# Nanobody variants against an Xcc1710-like domain-containing protein

The target is an Xcc1710-like domain-containing protein from Burkholderiales.

Target sequence: MKLQPDFSPDTQMVSAYGPGYVEVNGVRHTSACVFAPQQAPKPWGAEHVGALLPAHIDALLLDPLPEVVLIGTGREQHLLPAALMRQLISRRIGWEVMDTAAACRTYNILAGEGRHVLAALMIE

Starting nanobody, numbered sequentially rather than by an antibody scheme: EVQLVESGGGLVQPGGSLTLSCAASGFTVGSYYMAWYRQAPGKKRELVAGIARRGFKIYMDSVKGRFTISRDNAKNSVYLQMNSLRAEDTAVYYCARLTVSRRGLKAVVDSWGQGTLVTVSS

The predicted pose of the binder on its target:
Amino acid sequence: MKLQPDFSPDTQMVSAYGPGYVEVNGVRHTSACVFAPQQAPKPWGAEHVGALLPAHIDALLLDPLPEVVLIGTGREQHLLPAALMRQLISRRIGWEVMDTAAACRTYNILAGEGRHVLAALMIE
Amino acid sequence: EVQLVESGGGLVQPGGSLTLSCAASGFTVGSYYMAWYRQAPGKKRELVAGIARRGFKIYMDSVKGRFTISRDNAKNSVYLQMNSLRAEDTAVYYCARLTVSRRGLKAVVDSWGQGTLVTVSS
Repeated sequence: MKLQPDFSPDTQMVSAYGPGYVEVNGVRHTSACVFAPQQAPKPWGAEHVGALLPAHIDALLLDPLPEVVLIGTGREQHLLPAALMRQLISRRIGWEVMDTAAACRTYNILAGEGRHVLAALMIE
Repeated sequence: EVQLVESGGGLVQPGGSLTLSCAASGFTVGSYYMAWYRQAPGKKRELVAGIARRGFKIYMDSVKGRFTISRDNAKNSVYLQMNSLRAEDTAVYYCARLTVSRRGLKAVVDSWGQGTLVTVSS
């Protein structure tokens, strides 16, 4: 009899990163992607800051909703218009924008603490 | 007081191995994301390997497959096993404790060790 759910060996964690890629559970990704501890990486479509649309932010409102969203803007941190974050703000979802390497490190800390964190990463 | 004390650095030939140790005091290593960083002369300090609270490990690409980070909670210590060493691995290696900043949901190093020098030279 189990009183707590078993941790899945498939919990999604960043295992490496570098120029042009992020590796999640040993799988390399070279295009913008979205993932969470219980959700394998999927294409995001927002390949760079200039292509980011409200629909890309809408796509982050998964079921169940994330507690925290980390947006990685590529090799450098870029500012994002606050208006794009309206859907996150209205649902009281925590969020932060940073370069993708910082997002990978932050994601692993939060995911390792058991937080319901979502990473949305532009890769290069 | 939080302290991180590195040891195990030294001079080694290319292809050789070293084990770095980081003895921690003032906190429990198993309760934090712990990492090794390195800084070569004239370069920025960079992440080498990290180990999360639940034991998940991350590596920079150039050391993956050669270096292994590990933790011994009973000894309150973190280790970096470095195999197949290359000249480009020459650096000062730092043990670090990471946390997420209260103000910005961003990973920061909140404690550094004083560093241990690794020199890879024939």

All structures and binding effects are computational predictions, not measurements.

## 1. A to S at position 107

Checked in silico, A to S at position 107 looks like a downgrade. In the binder's CDR3, A107 rests against the target's helical R105 and T106, and its backbone hydrogen-bonds to T106. The serine variant cannot be placed reliably on the target, so a poor fit for the added hydroxyl is only an inference. The starting design remains the parent sequence.

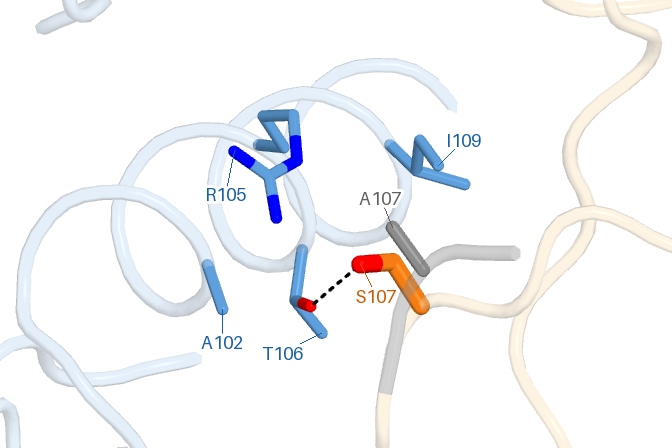
A to S at position 107 near target A102, R105, T106 and I109, with the old side chain gray, the new one orange and target residues blue. Dashes in these pictures mark polar contacts in a single prediction; the text counts only contacts that most of the models share.

## 2. K to Y at position 106

The predicted effect of K to Y at position 106 on binding is detrimental. The CDR3 lysine lies against target strand residue M98. Tyrosine replaces a flexible, charged chain with a bulky neutral ring, but no dependable complex emerges to show which difference matters. Lysine stays.

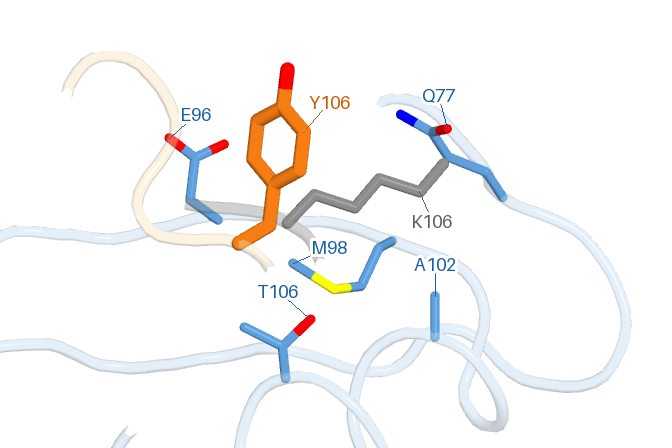
K to Y at position 106, with target Q77, E96, M98 and T106.

## 3. R to N at position 54

Predicted affinity for R to N at position 54 is greatly improved. Arginine in this CDR2 position contacts target loop residue F7, while asparagine keeps that contact and adds target G112. The shorter, neutral amide may settle more easily between loop and helix. This variant becomes the parent sequence.

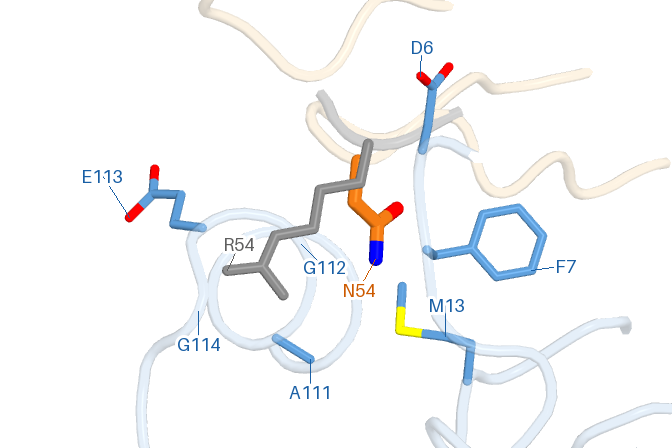
R to N at position 54, with target D6, F7, M13 and G112.

## 4. G to Y at position 55 and K to S at position 106

In the modelled complex, G to Y at position 55 with K to S at position 106 is a strongly affinity-reducing change. In CDR2, glycine only grazes target F7, whereas tyrosine lies against target D6. In CDR3, serine gives up lysine's packing and merely brushes target M98 and T106. Lost packing or lost glycine flexibility could be responsible, but the pair does not separate them. Neither mutation is kept.

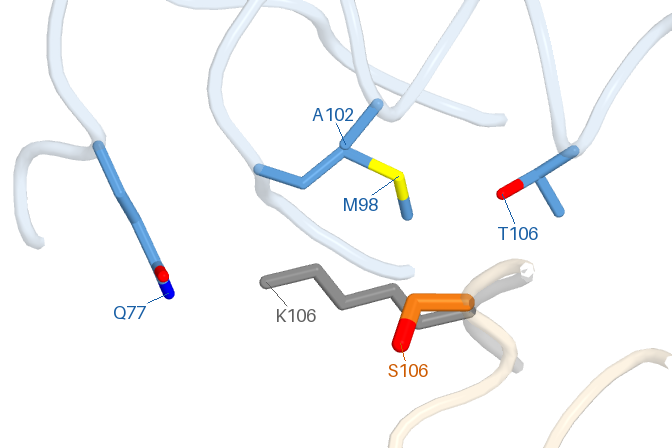
K to S at position 106, with target Q77, M98, A102 and T106.

## 5. K to L at position 106

Under K to L at position 106, computed affinity moves downward. Leucine still meets target M98, while binder N54 gains contact with target D6 and binder L105 with target V68. These contacts do not explain the decline, which suggests that lysine's length or charge matters beyond hydrophobic packing. The parent sequence is unchanged.

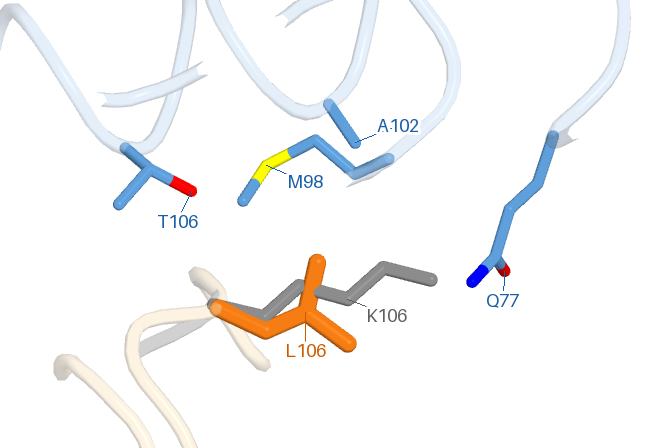
K to L at position 106, with target Q77, M98, A102 and T106.

## 6. F to Y at position 56

With F to Y at position 56, predicted binding trails that of the parent sequence. The CDR2 phenylalanine sits against target F7, M13, V14 and S15. Tyrosine loses V14 and retains the rest, perhaps because accommodating its hydroxyl shifts the ring on this largely nonpolar patch. Phenylalanine stays.

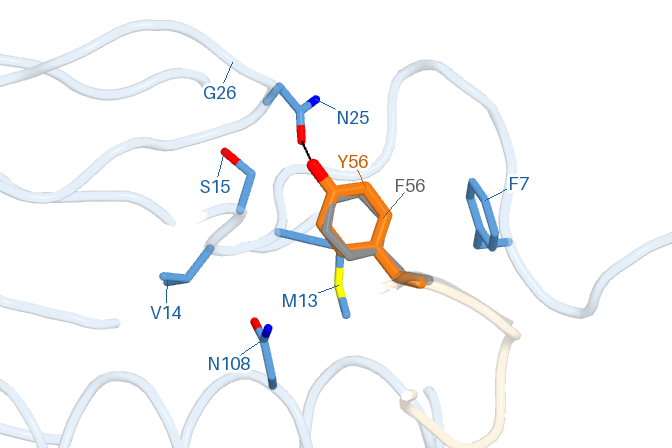
F to Y at position 56, with target F7, M13, V14 and S15.

## 7. A to Q at position 52 and F to L at position 56

Evaluated in silico, A to Q at position 52 with F to L at position 56 looks like a major downgrade. In CDR2, alanine only skims target M13, N108 and G112, whereas glutamine presses against N108. Leucine keeps just target M13 from the ring's former partners. Binder Y33 also loses target N108, binder N54 loses target G112, and binder D61 loses its salt bridge to target R28. Crowding by glutamine and removal of the ring may both contribute, and neither mutation is carried forward.

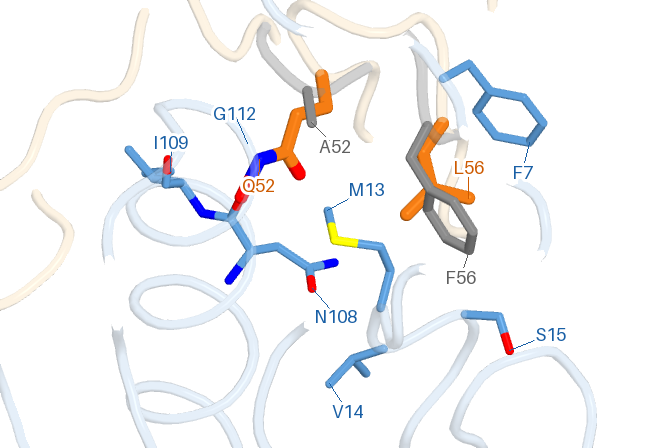
A to Q at position 52 and F to L at position 56, with target F7, M13, N108 and G112.

## 8. K to R at position 106

The computed effect of K to R at position 106 on binding is about neutral. Arginine preserves packing with target M98 and adds hydrogen bonds to target Q77 and the V97 backbone. Binder N54 also gains a backbone hydrogen bond with target F7. These bonds bring no clear benefit, but arginine's advantage over tyrosine and leucine suggests a preference for a long, positive side chain. The parent sequence keeps lysine.

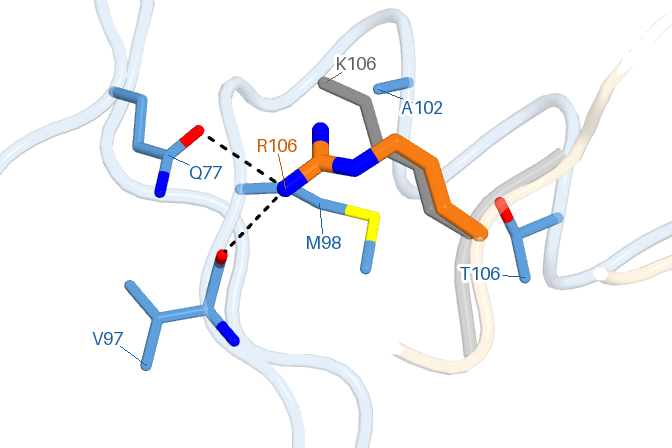
K to R at position 106, with target Q77, V97 and M98.

## 9. F to V at position 56

Predicted affinity for F to V at position 56 is severely compromised. Valine reaches target M13 but loses F7, V14 and S15, and contact with target A16 passes from binder I58 to binder K64. The small, branched side chain probably cannot span the patch that the ring covers. The mutation is dropped.

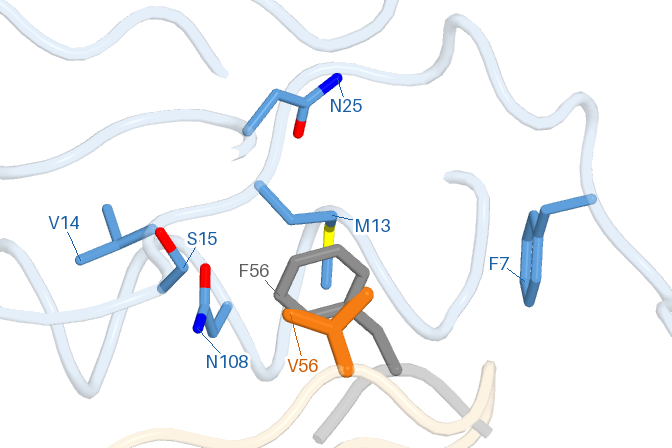
F to V at position 56, with target F7, M13, V14 and S15.

## 10. F to M at position 56

For the modelled complex, F to M at position 56 is a sharply affinity-reducing change. Methionine likewise retains only target M13, while binder N54 loses target G112 and binder I58 loses target A16. Even a long hydrophobic chain appears to be a poor substitute for a flat aromatic face. The parent sequence stands.

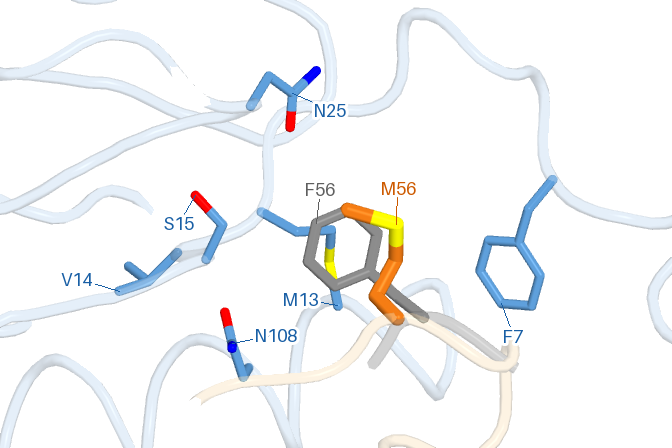
F to M at position 56, with target F7, M13, V14 and S15.

## 11. Y to F at position 33

Under Y to F at position 33, predicted affinity moves upward. Either ring in this CDR1 position lies against target helix residues N108 and I109, so the contacts alone do not account for the gain. Removing the hydroxyl may avoid the cost of partly burying a polar group. F33 joins N54 in the parent sequence.

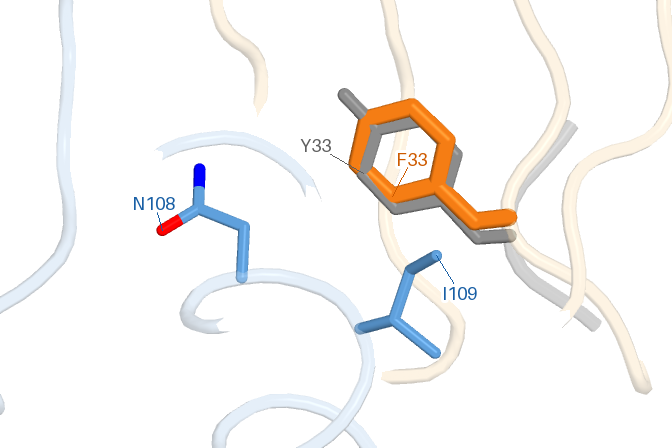
Y to F at position 33, with target N108 and I109.

## 12. F to K at position 33

With F to K at position 33, expected binding falls far behind that of the parent sequence. Phenylalanine covers target N108 and I109, whereas the lysine variant has no trustworthy binding geometry. A charged chain plausibly suits the hydrophobic surface of I109 less well than either ring. F33 is retained.

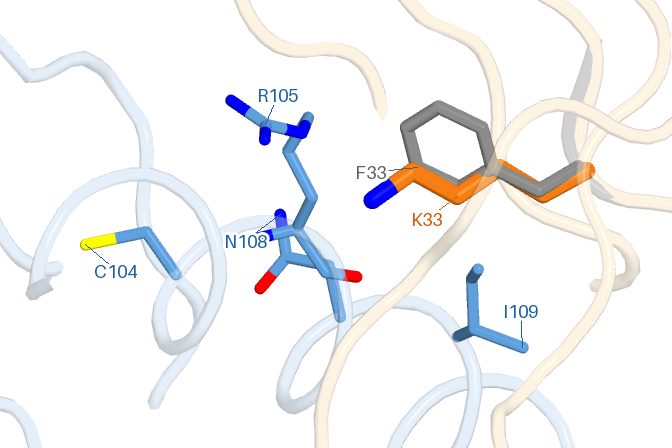
F to K at position 33, overlaid on the parent's pose, with target C104, R105, N108 and I109.

## 13. L to E at position 98

Checked in silico, L to E at position 98 appears to make little difference. The CDR3 leucine contacts target I109, while glutamate instead forms a salt bridge with target R105. Binder L47 gains contact with that arginine, and binder F33 loses target N108. The new interactions may roughly offset the lost packing. Leucine stays.

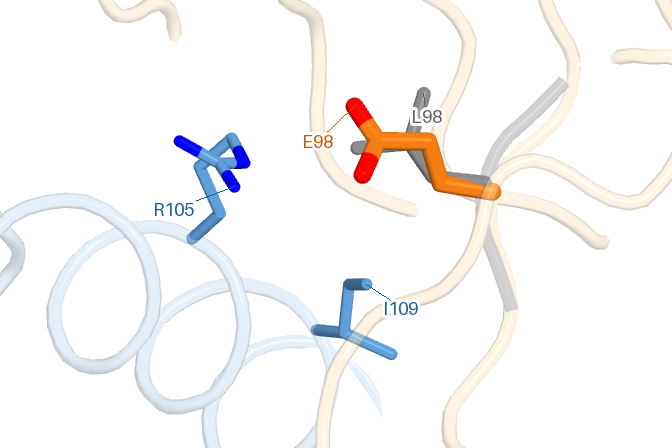
L to E at position 98, with target R105 and I109.

## 14. F to S at position 56 and A to T at position 107

The predicted effect of F to S at position 56 with A to T at position 107 is unfavorable. Serine keeps target M13 but loses F7 and S15. Threonine hydrogen-bonds to target T106 and rests on I109, replacing alanine's packing against R105 and T106. Binder D61 trades its salt bridge with target R28 for hydrogen bonds to target Y17 and Y21, while binder L47 and I58 lose target Y17 and A16, respectively. Ring loss is a plausible cause, although neither mutation is tested alone. Both are dropped.

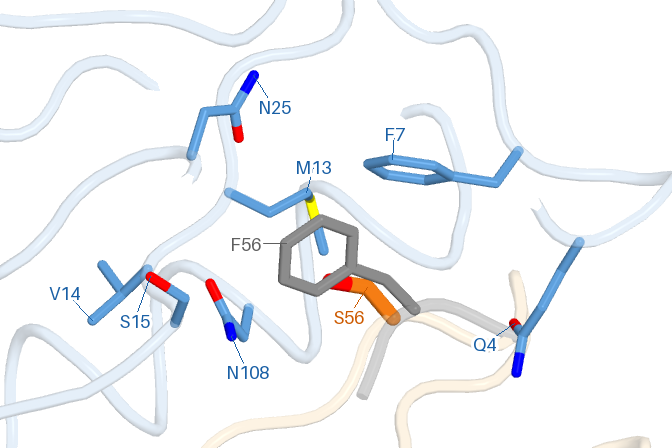
F to S at position 56, with target F7, M13, V14 and S15.

## 15. K to P at position 57 and I to M at position 58

Computed affinity for K to P at position 57 with I to M at position 58 is improved. In CDR2, lysine only brushes target S15, and proline is similarly peripheral to V14 and S15. Methionine keeps isoleucine's contacts with target V14, S15 and Y17, gives up A16, and reaches the helix at C104 and R105. Binder N54 and Y59 gain backbone hydrogen bonds with target D6 and Y17, respectively, and binder L47 gains target R105. Methionine may bridge strand and helix while proline stiffens the backbone, but their contributions are not separated. Both are kept.

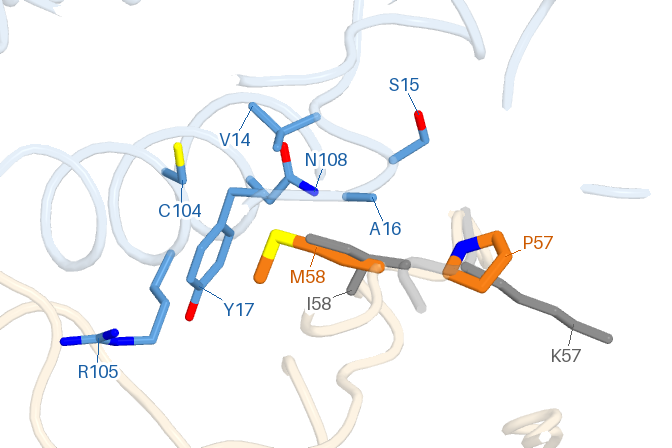
K to P at position 57 and I to M at position 58, with target V14, S15, Y17, C104 and R105.

## Final design and target preferences

The best design carries F33, N54, P57 and M58. Its interface is modelled with confidence, and it is predicted to bind far better than the starting nanobody.

Final sequence: EVQLVESGGGLVQPGGSLTLSCAASGFTVGSYFMAWYRQAPGKKRELVAGIARNGFPMYMDSVKGRFTISRDNAKNSVYLQMNSLRAEDTAVYYCARLTVSRRGLKAVVDSWGQGTLVTVSS

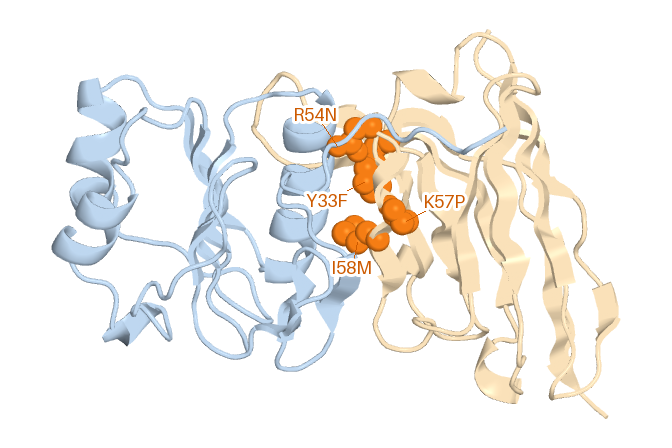
The final complex, with the target pale blue, the binder pale orange and side chains that differ from the start as orange spheres.

The predictions favor nonpolar coverage of the target helix around I109, supplied by binder F33, L98 and V100, with a small alanine at position 107 against target R105 and T106. Glutamate is tolerated at position 98, where it can pair with target R105. Beside target M98, position 106 does best with lysine or arginine.

In CDR2, the predictions favor a compact asparagine at position 54, phenylalanine at 56 against target F7 and M13, and proline and methionine together at 57 and 58. The unvaried binder residues Y59, D61 and K64 add hydrogen bonds and a salt bridge along the target strands.

Changes to avoid, by these predictions, are an added hydroxyl at position 33, 56 or 107, lysine at 33, loss of the ring at 56, and the neutral replacements tried at 106.